The target was a bacterial cupin domain-containing protein.

Target sequence: MVEELVRRLDLKPHPEGGYYRETYRAAFQVQTLRGRRSAGTAIYYLLTQGIFSAWHRVVGADELWLFHDGEPLALHLMHEDGRLETAVLGRDVMKGEQPQVLVPAGVLQAAETLGGYTLVGCTVSPGFEFADFELPDAEAIVARHPAHEAMIRRLSKR

The starting design was an 81-residue helical minibinder: MDEEDEDYLEEYYRDWRRMERRAMRIFKRLFRQGASPEEVKQALKELVKDTKDPEEAEDFYEFLYIRWKRFYRREKRKEKQ

Predicted complex (target, then binder):
């Protein structure tokens, strides 16, 4: 199933982990404090067992995670005040799963499927540019959030 | 369509992982030499120039530059302590 999804959706590796492809980039542009940006972008994003989205943030833009298919996904948000929040992205609202979750601009995020695979959409507004993407190493994150060292190190790339 | 598709995907991701490994050696050299941002970008463009698919080459370049920035910050932290 996973290999078929990667092939059929033409997915590529992502530096934060998982597989993705940009499906939408608005032709309309807006001026932001970080320069001009597309009004919005969207990707498919696929996470599989043994692969996680490593701790990262998108500066200057909000991100929505939208459940599409597969098993639920744990989406972890490390807030600036030190609070660790975990949302379960999934289709079963009655079990407390959320079909969509907002990650506000600048909030550190990491994600992992709770099963064999999770396919999601991710939108970024204003649209994503690589200049806005930050991938801090684990030591930098732990220095700021020492109470969560184990979680930080578990979902960090070397 | 079955085995051939799986072989293609395996080769694709093997090539990406090989590219990442090659980049790490280049990163060490560039950091030791005190390379400027422009020199780093040029080195990464040279690294990906033989990638057949232009879109794939651009993606590799962007992801490698993100990895360089992370590597650079990590090495600078080590120099302070």
């Amino acid at each position: 199933m996973v290999e078929e999804l990667v092939r059929r959706l033409d997915l590529k590796p992502h530096p934060e982990g998982g597989y993705y492809r940009e499906t939408y980039r608005a032709a309309f542009q807006v001026q932001t404090l970080r320069g001009r940006r597309s009004a919005g972008t969207a990707i498919y994003y696929l996470l599989t067992q043994g692969i996680f989205s490593a701790w990262h943030r998108v500066v200057g833009a909000d991100e929505l995670w939208l459940f599409h298919d597969g098993e639920p996904l744990a989406l972890h948000l490390m807030h600036e005040d030190g609070r660790l929040e975990t949302a379960v992205l999934g289709r079963d609202v009655m079990k407390g799963e959320q079909p969509q979750v907002l990650v506000p601009a600048g909030v550190l995020q990491a994600a992992e499927t709770l099963g064999g695979y999770t396919l999601v959409g991710c939108t970024v507004s204003p649209g994503f540019e690589f200049a806005d993407f930050e991938l801090p190493d684990a030591e930098a994150i732990v220095a700021r959030h020492p109470a969560h060292e184990a979680m930080i190190r578990r979902l960090s790339k070397r | 369509m079955d085995e051939e598709d799986e072989d293609y995907l395996e080769e694709y991701y093997r090539d990406w992982r090989r590219m990442e490994r090659r980049a790490m050696r280049i990163f060490k050299r560039l950091f030791r030499q005190g390379a400027s941002p422009e020199e780093v970008k040029q080195a990464l463009k040279e690294l990906v120039k033989d990638t057949k698919d232009p879109e794939e080459a651009e993606d590799f370049y962007e992801f490698l530059y993100i990895r360089w920035k992370r590597f650079y910050r990590r090495e600078k932290r080590k120099e302070k302590q």

The site on the target combined the strands and loop from Lys12 to Tyr20 with a stretch from Phe130 to Ala140, bordered by Glu3, Arg7, Lys157 and Arg158. The binder met it with helices 1 and 3. All structures and outcomes here came from prediction, not measurement. Each design was made by mutating the baseline, the best binder up to that point.

The first design combined P37D and F63Y. The binder's Pro37, in helix 2, had no stable target contact, while Phe63, in helix 3, lay against the target's His14, Pro15, Tyr20 and Phe130. The pair was predicted to be detrimental to binding. The variant could not be placed reliably, so its contacts offered no explanation.

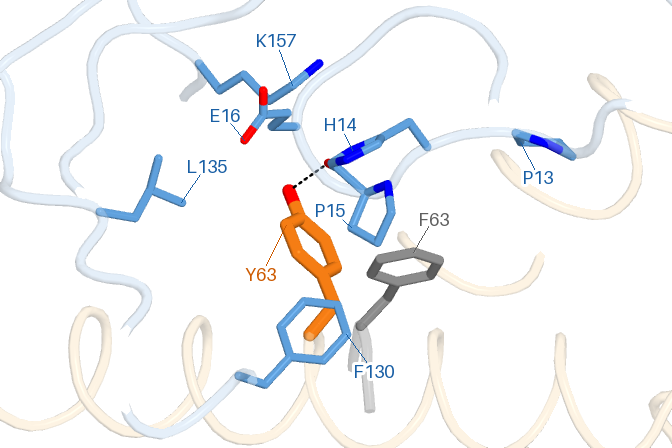
F63Y, with the old side chain gray, the new one orange and target residues, including His14, Pro15 and Phe130, blue. Only one of the repeated predictions is pictured each time, with dashes for its possible hydrogen bonds; some don't hold up in repeat predictions, and the text doesn't count them.

M1Q changed the binder's N-terminal methionine, which had no lasting hold on the target. With it installed, the design was modelled as an equivalent binder. The glutamine reached the target's Arg7, apparently too peripheral a contact to matter, and was not kept.

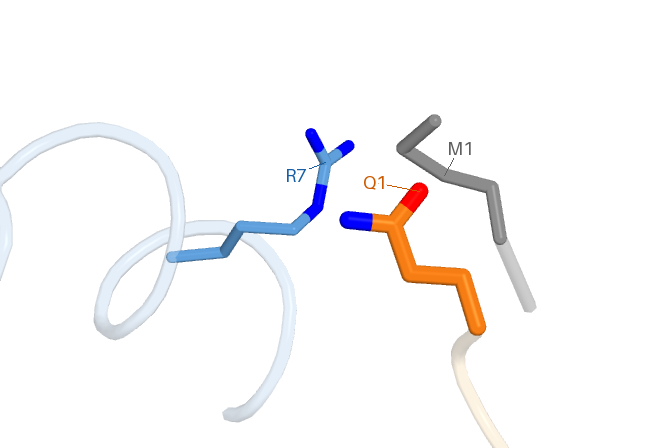
M1Q beside the target's Arg7.

Next, F63Y alone altered the ring that sat among the target's His14, Pro15, Tyr20 and Phe130. It lowered predicted affinity. The tyrosine touched the target's Pro15, Glu16 and Phe133, and the binder's Asp59 lost its salt bridge to target Lys12. The added hydroxyl probably suited this largely nonpolar patch poorly.

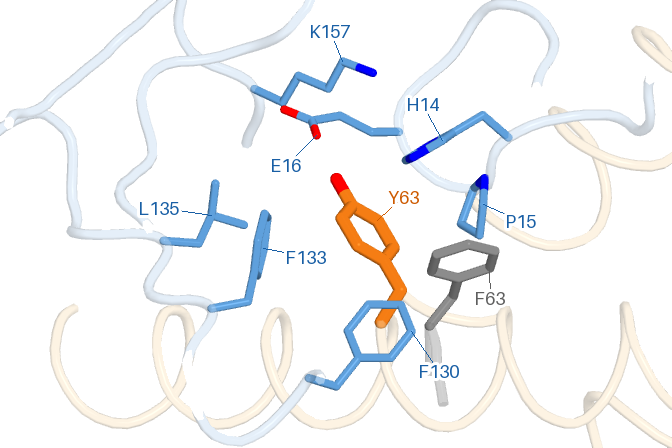
F63Y among the target's His14, Pro15, Glu16, Phe130 and Phe133.

E55M and E62Q removed two charges from helix 3, where Glu55 grazed the target's Lys12 and Glu62 rested on its Phe130. Together they were computed to be neutral for binding and were not kept. Methionine found no steady partner, while glutamine preserved the Phe130 contact.

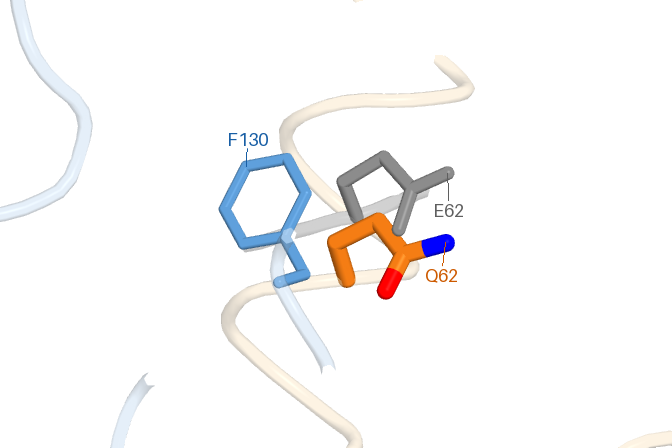
E62Q beside the target's Phe130.

R67M replaced a helix 3 arginine that hydrogen-bonded to the backbone of the target's Pro15. The result was predicted to bind about as well as the baseline, which stayed in place. Methionine leaned on the target's Lys157, and the binder gained a salt bridge to that lysine but lost one to target Lys12, changes that may have cancelled out.

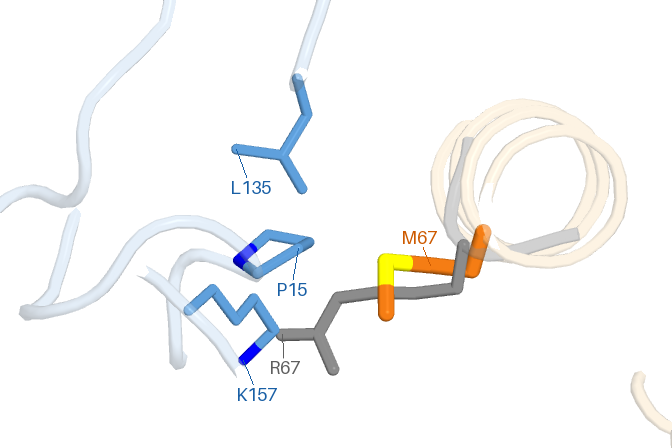
R67M with the target's Pro15, Leu135 and Lys157.

E62Q was then paired with R74K, also in helix 3. The binder's Glu62 had touched target Phe130, and its Arg74 target Asp137. The pair raised predicted affinity and became the baseline. Both new residues kept the same partners, so the contacts did not explain the gain, and neither mutation was tested alone.

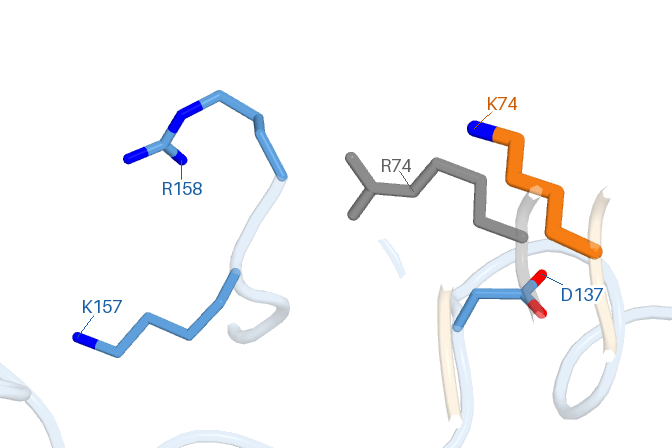
R74K with the target's Asp137, Lys157 and Arg158.

Y13E changed a helix 1 tyrosine that lay on the target's Pro13 and hydrogen-bonded to the backbone of its His14 and Gly18. The mutation was expected to harm binding. Glutamate only brushed the target's Tyr19, presumably lacking both the ring to cover proline and the hydroxyl to reach the backbone.

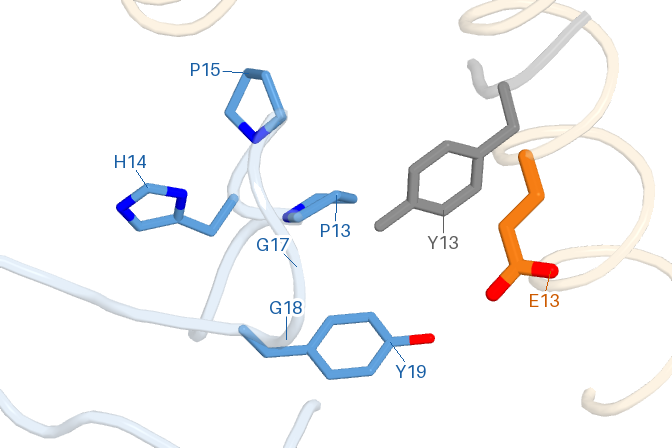
Y13E with the target's Pro13, His14, Gly18 and Tyr19.

W16Y and R77Q came together. In helix 1, Trp16 covered the target's Pro15 and hydrogen-bonded to its backbone; in helix 3, Arg77 formed a salt bridge with the target's Asp137 and touched its Ala140. The design was modelled as a far inferior binder. Tyrosine settled on target Pro13 instead, and glutamine scarcely reached Asp137. Either lost polar interaction could have contributed.

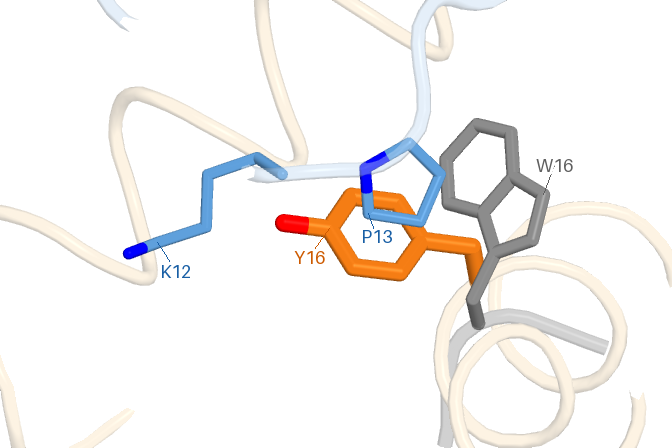
W16Y near the target's Lys12 and Pro13, with the old binder laid onto the new pose.

E20K reversed the charge of a helix 1 glutamate that sat close to the target's Glu16. It raised predicted affinity greatly and joined E62Q and R74K in the baseline. The lysine made no stable contact itself, so the likely benefit was relief of repulsion between two acids. The binder's Phe63 also gained contact with target Phe133, and its Arg67 a hydrogen bond to the backbone of target Arg158.

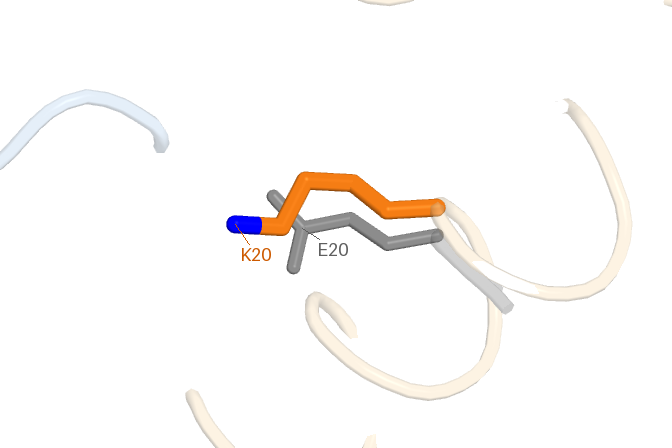
E20K, with no target residue close enough to be drawn.

R70Q shortened a helix 3 arginine that ran along the target's Leu135, Pro136 and Asp137 and hydrogen-bonded to the backbone of its Lys157. This was computed to be detrimental to binding. Glutamine bonded to the Leu135 backbone and still touched Asp137, but the binder's Arg73 lost its salt bridge to target Glu134. Arginine's reach probably helped span the two target loops.

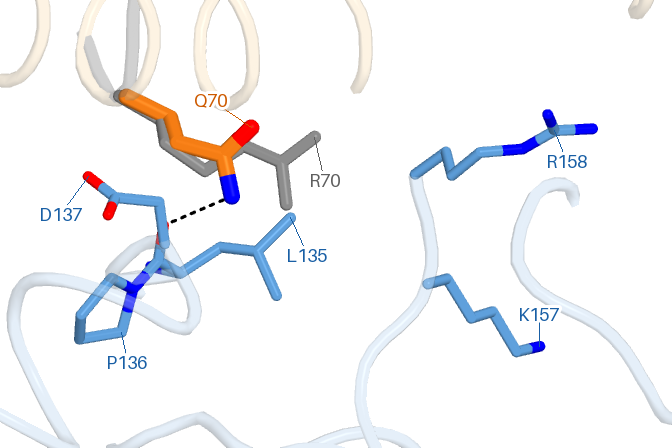
R70Q with the target's Leu135, Pro136, Asp137 and Lys157.

Y12L replaced a helix 1 tyrosine that rested on the target's Pro13 and hydrogen-bonded to its backbone. With leucine installed, the design was predicted to be a weaker binder. Leucine touched the target's Pro13 and Tyr19, while the binder's Tyr8 and Leu9 left Pro13 for target Glu3. The lost hydrogen bond may have helped position the helix.

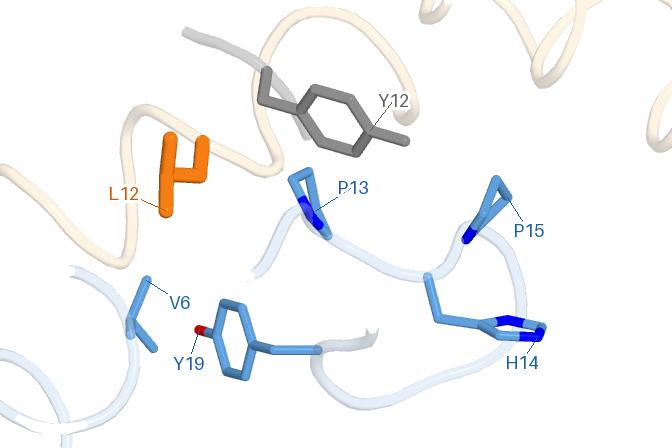
Y12L with the target's Val6, Pro13 and Tyr19.

Another design joined E6R to F63Y. The binder's Glu6, in helix 1, lay near the like-charged target Glu3, and Phe63 now contacted the target's His14, Pro15, Glu16, Phe130 and Phe133. The pair sharply lowered predicted affinity. Arginine found no lasting partner, and tyrosine hydrogen-bonded to His14 but lost Phe133, again suggesting a poor fit for the hydroxyl.

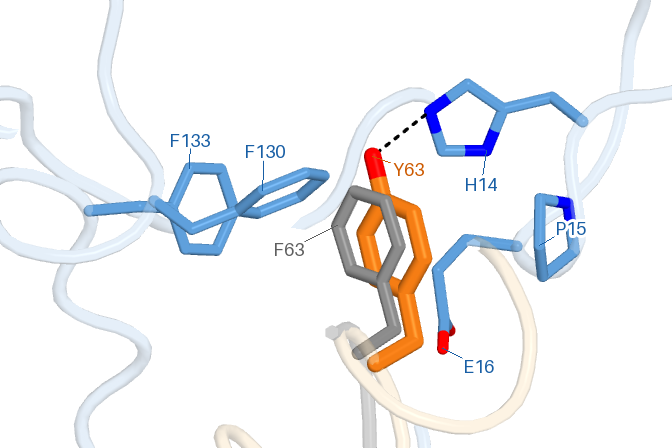
F63Y with the target's His14, Pro15, Glu16, Phe130 and Phe133.

L9F and R67T altered both contact helices. The binder's Leu9 had nestled against target Pro13 and Tyr19, while its Arg67 paired with target Glu16 and bonded to the backbone of target Arg158. The combination was expected to be severely detrimental to binding. No reliable placement emerged, leaving crowding by phenylalanine and loss of the arginine's bonds as untested explanations.

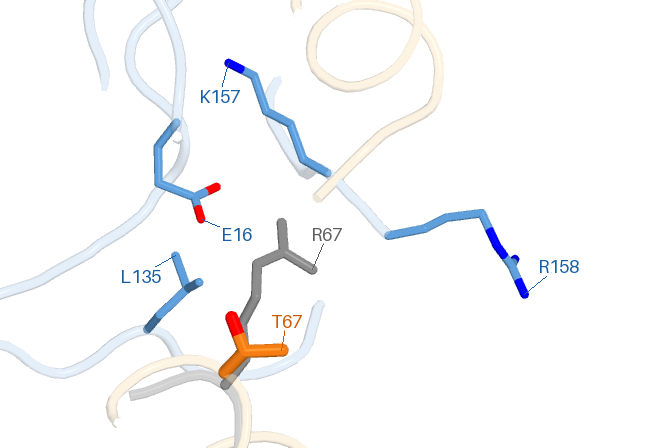
R67T near the target's Glu16 and Arg158, with the variant laid onto the earlier design's pose.

E6R was then made alone, replacing the glutamate near the target's Glu3. The design was modelled as an equivalent binder and was not kept. Arginine again had no stable contact, so this repulsion seemed unimportant, and F63Y probably drove the loss when the two were combined.

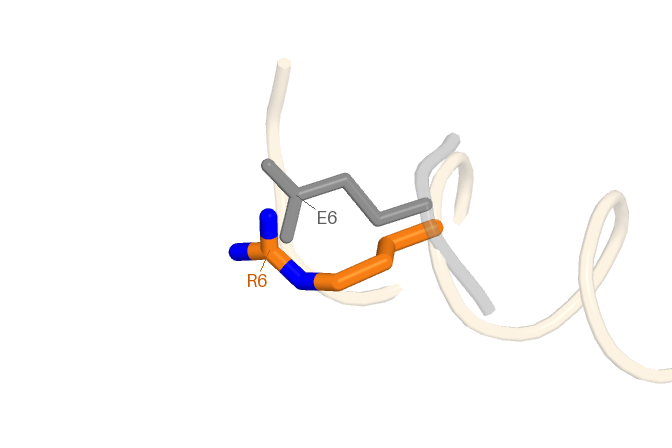
E6R, with no target residue near enough to be shown.

F63Y was also combined with I66V. In helix 3, Phe63 bridged the target's Pro15 loop and its Phe130 and Phe133, while Ile66 touched the target's Phe133 and Leu135. Predicted affinity fell steeply. Tyrosine hydrogen-bonded to target Glu16 but left His14 and Phe133, and valine retained only Phe133. The binder shifted, suggesting that the original pair had helped seat it.

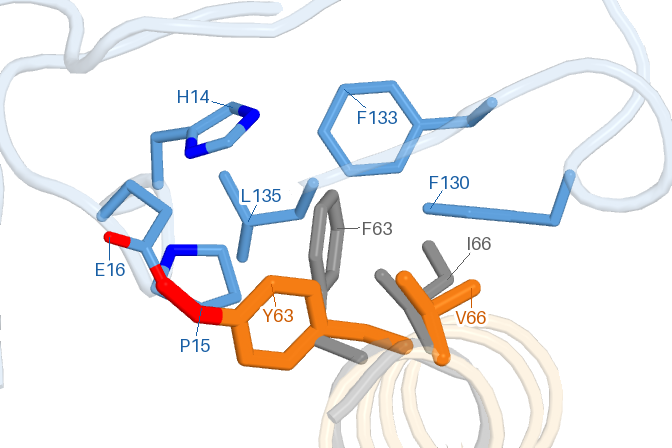
F63Y and I66V with the target's Pro15, Glu16, Phe130, Phe133 and Leu135.

W16I and Q62K replaced the tryptophan bonded to the target's Pro15 and the glutamine resting on its Phe130. They were computed to be highly detrimental to binding. Lysine kept the Phe130 contact, but isoleucine only skimmed target Pro13, and helix 1 lost several other interactions with that proline. Losing the tryptophan ring was a plausible cause, though the mutations were not separated.

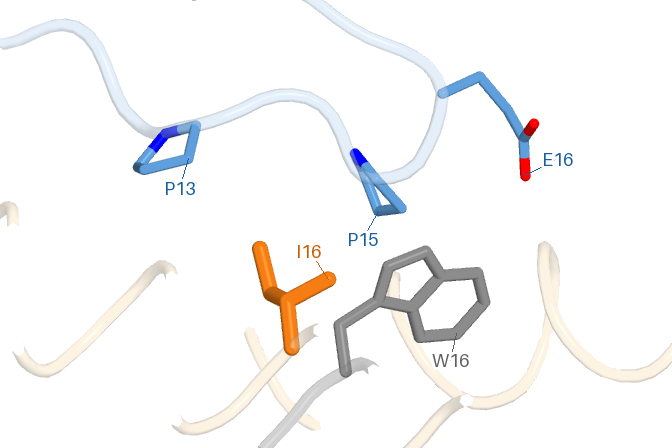
W16I with the target's Pro13, Pro15 and Glu16.

The best design carried E20K, E62Q and R74K and was predicted to bind far better than the start, with a confidently modelled interface: MDEEDEDYLEEYYRDWRRMKRRAMRIFKRLFRQGASPEEVKQALKELVKDTKDPEEAEDFYQFLYIRWKRFYRKEKRKEKQ

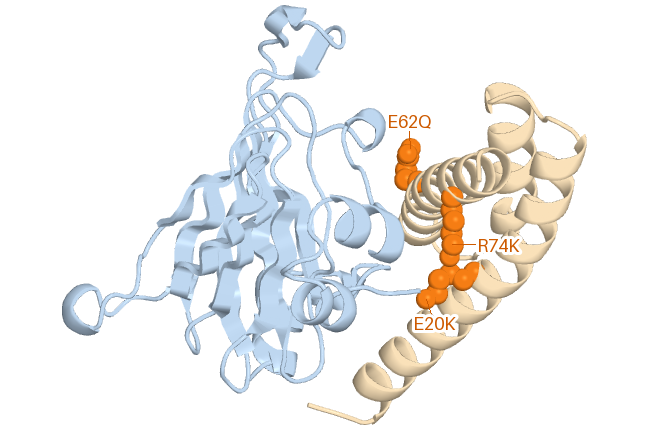
The final complex, with the target pale blue, the binder pale orange and the side chains changed by E20K, E62Q and R74K as orange spheres.

Overall, the predictions favored aromatic side chains able to donate hydrogen bonds at the binder's Tyr12, Tyr13 and Trp16, where they covered the target's Pro13 and Pro15 and engaged the nearby backbone. On helix 3, they favored nonpolar Phe63 and Ile66 against the patch formed by the target's Phe130, Phe133 and Leu135. Beside these, the binder's Arg70 spanned two loops, and its Arg67, Arg73 and Arg77 paired with the target's Glu16, Glu134 and Asp137, respectively. Support was less direct for the binder's Trp16, Ile66 and Arg77, which changed only alongside other mutations, and for Arg73, which never changed; position 67 tolerated methionine in the starting design.

The predictions disfavored an acid at binder position 20, near the target's Glu16, a tyrosine at position 63, and the shorter side chains tried at positions 12, 13 and 70. Changes at the edge, at binder positions 1 and 6, made little difference.